# Antibody Fv design against a bacterial plasmid stabilization protein

A glutamate in a short helical turn between strands marks this site on a bacterial plasmid stabilization protein. Heavy-chain side chains of the starting Fv gather around it, and tyrosines line the strands beside it. All structures and binding outcomes here come from computation, not experiment.

Target: MAWQLAVDPSAQKQLRRFPQKDIERIRLGLQSLANNPFIGDMQKMKGEESIWRRRVGSYRIKYELYISERTVYVYEIKRRGSNTY

Starting Fv: VH: EVQLQESGPSLVKPSQTLSLTCSVTGDSVSRRLWSWIRKFPGNKLEYMGYIFPNGSPGYHPSLKSRISITRDTSKNQYYLQLNSVTTEDTATYYCASRNLDVWGAGTTVTVSS VL: DIVLTQSPATLSVTPGDSVSLSCRASQSVDKFLHWYQQKSHESPRLLIKYTSERLSGIPSRFSGSGSGTDFTLSINSVETEDFGMYFCQQAYSPPSTFGGGTKLEIK

Folding the sequences together gives this model.
Amino acid sequence: MAWQLAVDPSAQKQLRRFPQKDIERIRLGLQSLANNPFIGDMQKMKGEESIWRRRVGSYRIKYELYISERTVYVYEIKRRGSNTY
Amino acid sequence: EVQLQESGPSLVKPSQTLSLTCSVTGDSVSRRLWSWIRKFPGNKLEYMGYIFPNGSPGYHPSLKSRISITRDTSKNQYYLQLNSVTTEDTATYYCASRNLDVWGAGTTVTVSS
Amino acid sequence: DIVLTQSPATLSVTPGDSVSLSCRASQSVDKFLHWYQQKSHESPRLLIKYTSERLSGIPSRFSGSGSGTDFTLSINSVETEDFGMYFCQQAYSPPSTFGGGTKLEIK
Repeated sequence: MAWQLAVDPSAQKQLRRFPQKDIERIRLGLQSLANNPFIGDMQKMKGEESIWRRRVGSYRIKYELYISERTVYVYEIKRRGSNTY
Repeated sequence: EVQLQESGPSLVKPSQTLSLTCSVTGDSVSRRLWSWIRKFPGNKLEYMGYIFPNGSPGYHPSLKSRISITRDTSKNQYYLQLNSVTTEDTATYYCASRNLDVWGAGTTVTVSS
Repeated sequence: DIVLTQSPATLSVTPGDSVSLSCRASQSVDKFLHWYQQKSHESPRLLIKYTSERLSGIPSRFSGSGSGTDFTLSINSVETEDFGMYFCQQAYSPPSTFGGGTKLEIK
């Protein structure tokens, strides 16, 4: 059961600044999330009832599930360094 | 505390456009998904559509050809337009927050000649 | 569209009675089923989300159960303020749909 993806303007801006190979990896991660947002590496954010996080390589995708609208709304895509901290 | 209030005409003639405003206080119209729901005579509820924080709307498939949901972030309002109304569009119209946990008071719209 | 059938259409009871309201879905909605109360001249009020999660401020005499296609709202010891309409809503598959309602009225 496929879900729609909607990407917040701030997340779109973030995405455009990443290397092209990382953008493609992130797009595959977003496709997987839209295919089934309940399967895979996901964490519910504390204090945020409907906000979730998924990792794609060195990136974190913060999103909300609008279940009635069958939509994954992406708020933020951030890179963590390979030696983060 | 989030509060929602619908406003608009109480009477619309068939074939005209119904236009309603939802005024939001206690939250920003750009921070959440906001919805329009209507209740027909006979107590039938219909989820009409919504608007995302980025301004993109979504619509009930049966209404898609004649519905429009938009917003004005500077006024902290969002809007419903329903074109080509008939008497079957007579209903009480509600705006509501994303989880339908906060509702406006509702506004009754009659479509009649 | 997923059809929700609520039964009975009307339930006449005396305050203090315990009641169960049924909502049946035409196909599975998993646990994504919500219950609303609407009293005369009021907006709908969300009581229970995701089958059994009571909202803050909702009296403990309200409880929800079920899964898949069969759902129940239970009210232990109905109070006079509980009379009104009750609706179920599925939030599993677009478009989100509501049941036709059950009217809870005084006998």

Antibody residues carry the prefix H: (heavy) or L: (light) and are numbered sequentially along each chain. Target residues have no prefix. Each mutant is made from, and compared with, the best design so far, called the working design.

Mutant 1. H:P57T replaces a CDR-H2 proline that has no lasting contact with the target. The edit is predicted to improve binding and enters the working design. The threonine makes no lasting contact either, but the pose shifts. Hydrogen bonds form from the H:Arg31 backbone to Tyr75, from the H:Leu33 backbone to Tyr66, and from H:Asn99 to the Ile67 backbone, while L:Phe32 leaves Ile67 and L:Pro94 leaves Glu69. Removing the rigid proline may let the heavy chain settle more closely.

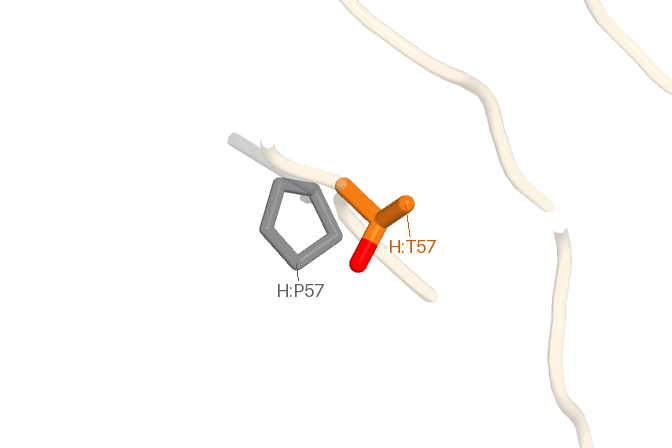
H:P57T, with the old side chain gray and the new one orange; target residues, blue in these close-ups, are too distant to appear here. The close-ups each come from a single predicted structure, whose polar contacts are dashed; the description keeps to bonds found in a majority of the models.

Mutant 2. H:L33V, H:P53K and L:F32L are made together. H:Leu33 rests on Tyr66 and Glu69, H:Pro53 on Tyr66, Tyr73 and Tyr75, and L:Phe32 on Trp3 and Phe38. The modelled interface deteriorates sharply, and the mutant is dropped. No reliable pose emerges. All the edits disturb packing against aromatic residues, which may explain the loss, but their effects cannot be separated.

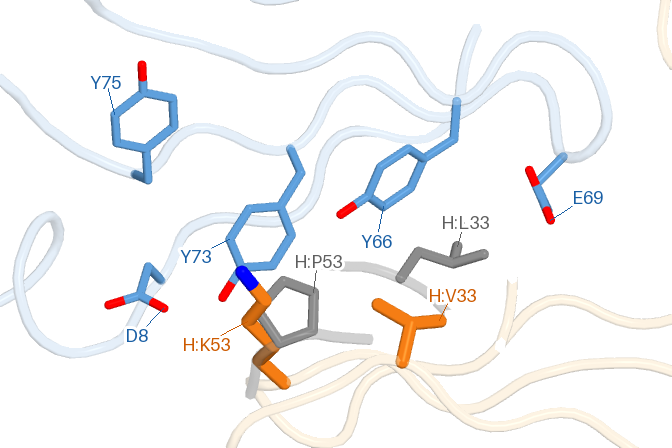
H:P53K and H:L33V, with target Asp8, Tyr66, Glu69, Tyr73 and Tyr75.

Mutant 3. H:R98E and H:N99R alter CDR-H3, where H:Arg98 forms a salt bridge with Glu64 and lies against Tyr66, and H:Asn99 hydrogen-bonds to the backbone of Leu65 and Ile67. The pair is predicted to destabilize the complex greatly and is not kept. H:Arg99 takes over the salt bridge and still bonds to Leu65, but H:Glu98 puts a negative charge beside Glu64. The pose moves, losing the hydrogen bonds to Tyr75 and Tyr66. Repulsion and the displaced fit probably both contribute.

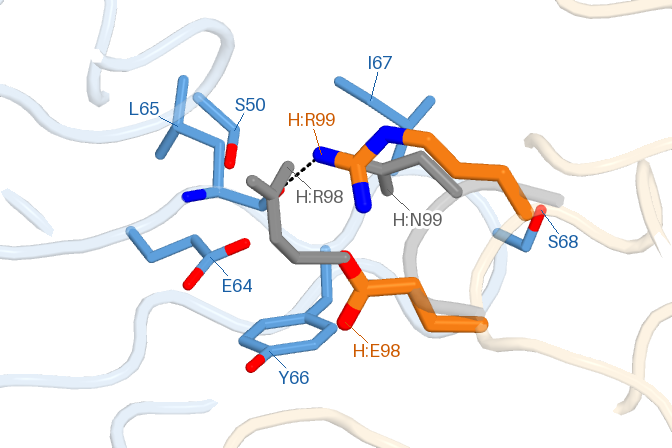
H:N99R and H:R98E, with target Ser50, Glu64, Leu65, Tyr66, Ile67 and Ser68.

Mutant 4. This mutant combines H:N99Q, L:F32Y and L:L55F. H:Asn99 bonds to the target backbone, L:Phe32 sits against Trp3 and Phe38, and L:Leu55 has no stable contact. The set is predicted to impair binding, so the working design stands. H:Gln99 bonds to Glu64 instead, L:Tyr32 moves to Ile67, and L:Phe55 stays clear of the target. The shifted pose again lacks the hydrogen bonds to Tyr75 and Tyr66. Glutamine may be too long for the asparagine's place, though no edit is tested alone.

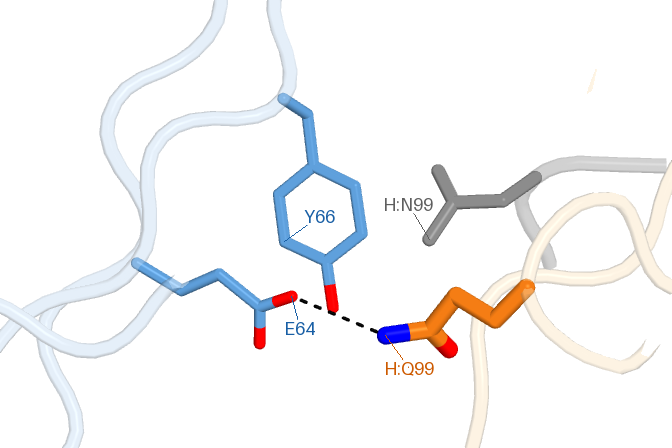
H:N99Q, with the old binder laid onto the new pose, beside target Glu64 and Tyr66.

Mutant 5. H:L33W enlarges the leucine on Tyr66 and Glu69, and H:L100Q replaces one that only grazes Ser68. Together they are predicted to be very harmful and are discarded. The Fv cannot be placed with confidence. An indole ring may crowd the space by Tyr66, but the glutamine could share the blame.

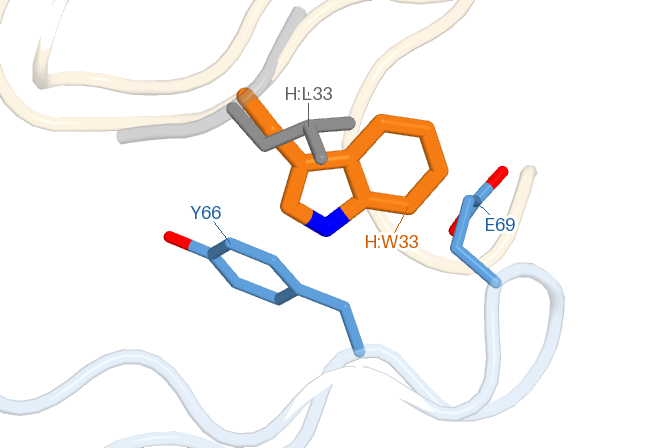
H:L33W, with target Tyr66 and Glu69.

Mutant 6. H:F52L changes the ring that lies across Tyr66, Thr71 and Tyr73, while L:L55V shortens a side chain with no persistent target contact. The modelled interface improves, and both edits carry forward. H:Leu52 keeps the same partners, so an aromatic ring appears unnecessary, and L:Val55 remains out of contact. L:Lys49 gains a salt bridge with Glu49, although L:Glu53 also approaches that like charge. L:Phe32 returns to Ile67 as H:Asn99 loosens from it. These exchanges do not clearly explain the gain.

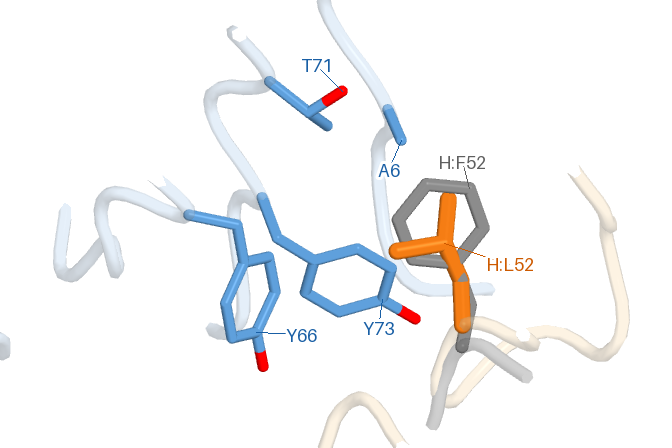
H:F52L, with target Ala6, Tyr66, Thr71 and Tyr73.

Mutant 7. H:N99G removes a side chain that now only brushes Ser50, Leu65, Tyr66 and Ile67. The edit is predicted to be harmless but no real help, and the asparagine stays. Glycine makes no lasting contact, while H:Arg98 picks up a hydrogen bond to Ser50. The asparagine apparently contributes little in this pose, or the new bond compensates.

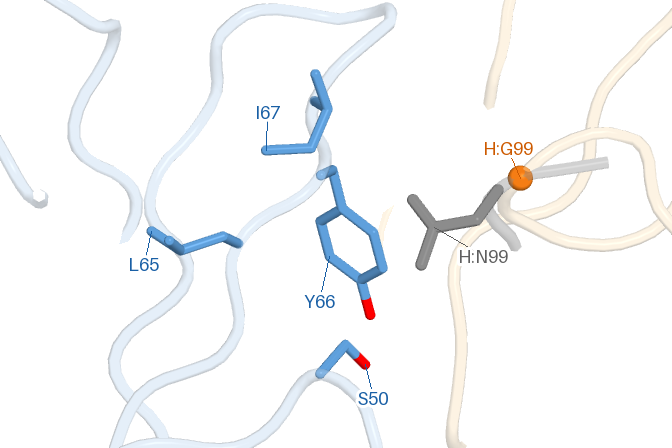
H:N99G, with target Ser50, Leu65, Tyr66 and Ile67.

Mutant 8. H:Y50H puts a smaller ring in place of the CDR-H2 tyrosine that presses against Glu69. It is predicted to impair binding severely and is rejected. Histidine still touches Glu69, and H:Arg98 gains a bond to Ser50, but framework H:Tyr47 loses its hydrogen bond to Glu69. The larger tyrosine may fill the space around the glutamate better.

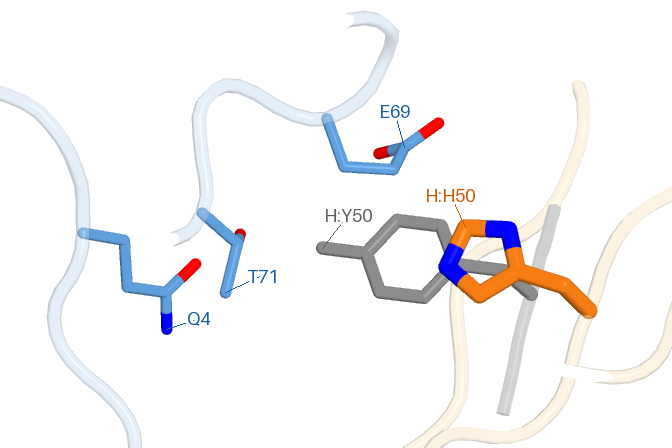
H:Y50H, with target Gln4, Glu69 and Thr71.

Mutant 9. The edits are H:N54D, H:D101A and L:T51V. H:Asn54 lies against Pro9 and Tyr73 and bonds to the latter through its backbone, H:Asp101 sits near the like-charged Glu49, and L:Thr51 has no regular target contact. The combination is predicted to stabilize the complex and becomes the working design. H:Asp54 preserves the old contacts, while H:Ala101 and L:Val51 make none that last. H:Arg32 replaces H:Arg98 as the salt-bridge partner of Glu64, and H:Asn99 re-engages Leu65 and Ile67. Relief of repulsion near Glu49 is a plausible cause, but no edit can be credited alone.

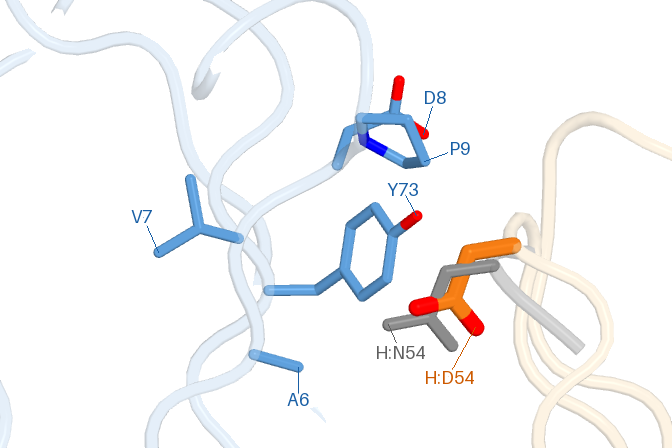
H:N54D, with target Ala6, Val7, Asp8, Pro9 and Tyr73.

Mutant 10. H:Y50L tries an aliphatic side chain where the tyrosine meets Glu69. The modelled interface deteriorates greatly, so tyrosine is retained. Leucine also reaches Glu69, but the surrounding packing rearranges: H:Leu52 leaves Tyr66, L:Ala91 leaves Ile67 and L:Pro94 leaves Arg70. New contacts, including H:Leu100 with Ser68, evidently do not compensate. As with histidine, touching Glu69 seems insufficient without tyrosine's size and shape.

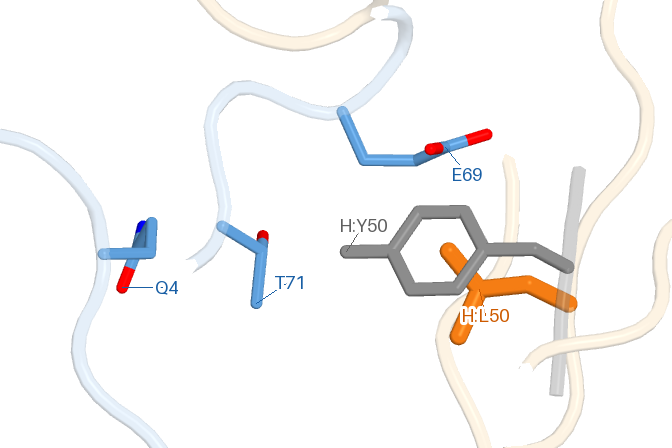
H:Y50L, with target Gln4, Glu69 and Thr71.

Mutant 11. H:L33S makes the CDR-H1 residue on Tyr66 and Glu69 small and polar. This single edit is predicted to be highly harmful and is set aside. The model finds no dependable binding arrangement. Serine has the same backbone atoms for bonding to Tyr66, so the loss probably reflects the missing nonpolar bulk.

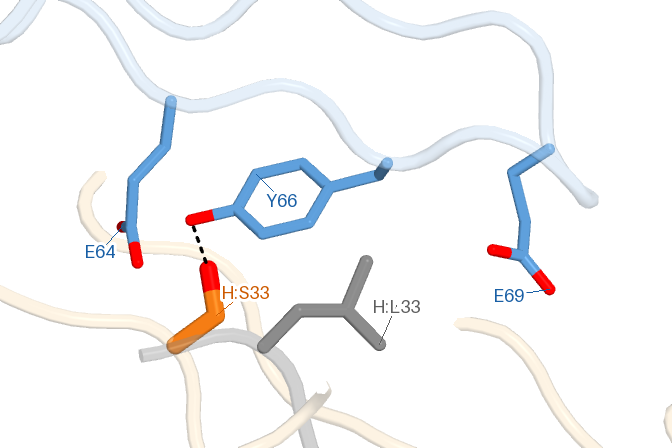
H:L33S, with target Glu64, Tyr66 and Glu69.

Mutant 12. H:L52F and H:D54N restore the starting residues where leucine touches Tyr66 and Tyr73 and aspartate touches Pro9 and Tyr73. The reversal is predicted to destabilize the complex strongly and is not adopted. H:Phe52 adds Thr71, H:Asn54 keeps the aspartate's contacts, and H:Arg98 regains its salt bridge with Glu64. The contacts do not explain the decline. It supports the leucine and aspartate as a pair, without showing which matters more.

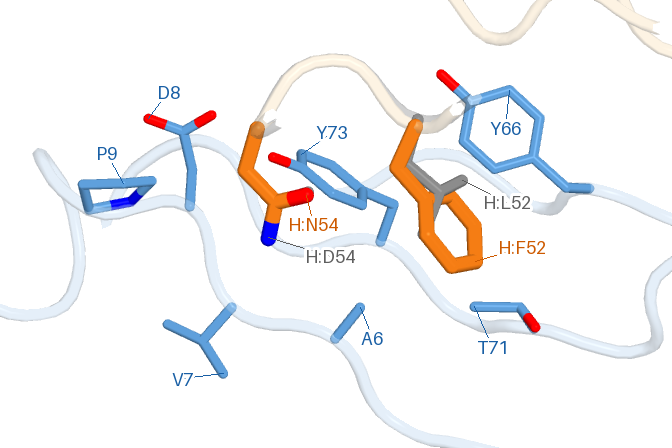
H:D54N and H:L52F, with target Ala6, Val7, Asp8, Pro9, Tyr66, Thr71 and Tyr73.

Mutant 13. L:F32Y adds a hydroxyl to the ring against Trp3 and Phe38, and L:A91P replaces a CDR-L3 alanine on Ile67. Binding is predicted to be impaired, and neither edit is kept. L:Tyr32 holds Phe38 but loses Trp3. L:Pro91 touches Ile67 and Ser68, while L:Tyr50 slips off Ile67. Either the added polarity or the proline ring could unsettle this hydrophobic patch.

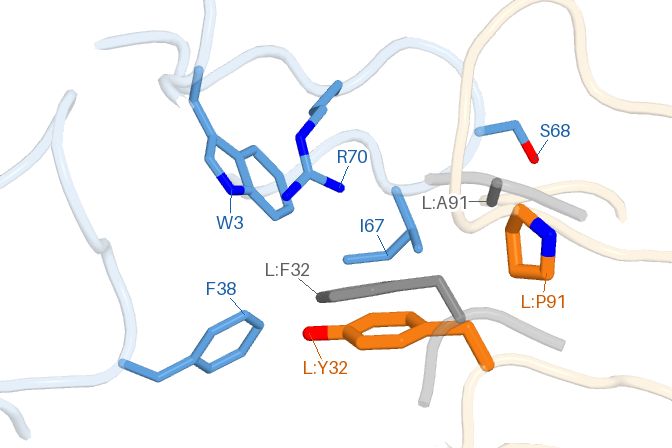
L:F32Y and L:A91P, with target Trp3, Phe38, Ile67, Ser68 and Arg70.

Mutant 14. H:L33K, H:L100F and L:Y50G change the leucine on Tyr66 and Glu69, the leucine skimming Ser68, and the light-chain tyrosine on Ile67. The modelled interface deteriorates badly, leaving the working design unchanged. H:Lys33 forms a salt bridge with Glu69 and H:Phe100 rests on Ser68, but the backbone bond to Tyr66 is gone and L:Gly50 offers Ile67 nothing. L:Ala91 also leaves Ile67, and L:Phe32 leaves Phe38. The lost packing probably outweighs the new charge pair.

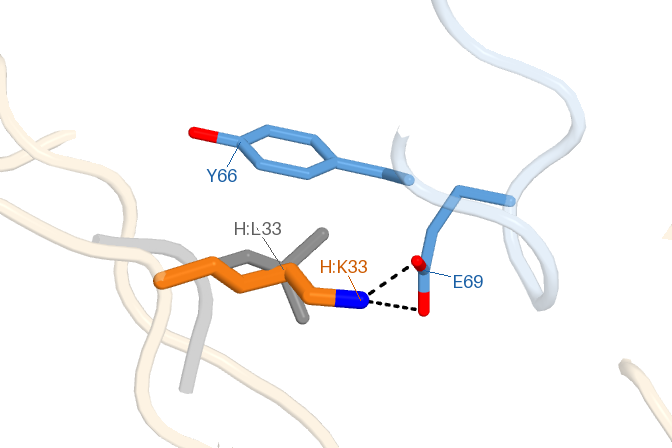
H:L33K, with target Tyr66 and Glu69.

Mutant 15. H:L33W, H:Y50K and H:L100Q replace the leucine and tyrosine that flank Glu69, along with the leucine at the edge of Ser68. The set is predicted to be very harmful and is abandoned. No trustworthy pose results. The tryptophan and glutamine fare similarly in mutant 5, so a lysine placed by Glu69 does not rescue them, and its own effect is unknown.

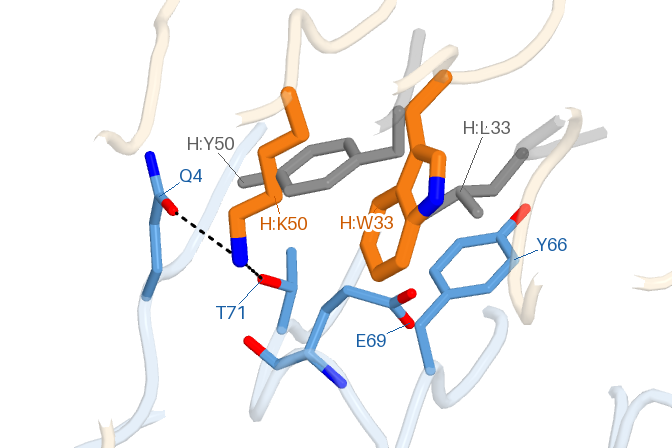
H:L33W and H:Y50K, with target Gln4, Tyr66, Glu69 and Thr71.

The best design overall is mutant 9, which carries H:F52L, H:N54D, H:P57T, H:D101A, L:T51V and L:L55V. Its interface is modelled with confidence, and it is predicted to bind far better than the starting Fv.

Final Fv: VH: EVQLQESGPSLVKPSQTLSLTCSVTGDSVSRRLWSWIRKFPGNKLEYMGYILPDGSTGYHPSLKSRISITRDTSKNQYYLQLNSVTTEDTATYYCASRNLAVWGAGTTVTVSS VL: DIVLTQSPATLSVTPGDSVSLSCRASQSVDKFLHWYQQKSHESPRLLIKYVSERVSGIPSRFSGSGSGTDFTLSINSVETEDFGMYFCQQAYSPPSTFGGGTKLEIK

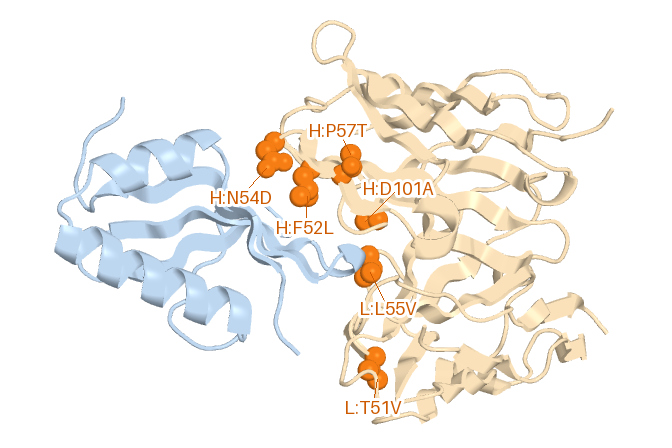
The final complex, with the target pale blue, the binder pale orange, and side chains that differ from the start as orange spheres.

The predictions favor close packing around Tyr66 and Glu69, with a medium-sized nonpolar side chain at H:Leu33, a full tyrosine ring at H:Tyr50, and a hydrogen bond from H:Tyr47. Along Tyr73 they favor H:Leu52 together with H:Asp54, beside the retained H:Pro53. Behind them, threonine at H:57 does better than proline.

The acidic patch of Glu48, Glu49 and Glu64 appears to suit positive partners, here H:Arg32 and L:Lys49, and a neutral residue at H:101. The light chain covers Trp3 and Phe38 with L:Phe32, and Ile67 with L:Tyr50 and L:Ala91, so hydrophobic contact there looks worth preserving. H:Asn99 bonds to the target backbone, although glycine is tolerated in an earlier working design.

The predictions argue against shrinking H:Tyr50 or replacing H:Leu33. On evidence from combined edits only, they also disfavor an acid beside Glu64, longer side chains at H:99, tyrosine at L:32, and giving up packing to gain a salt bridge with Glu69.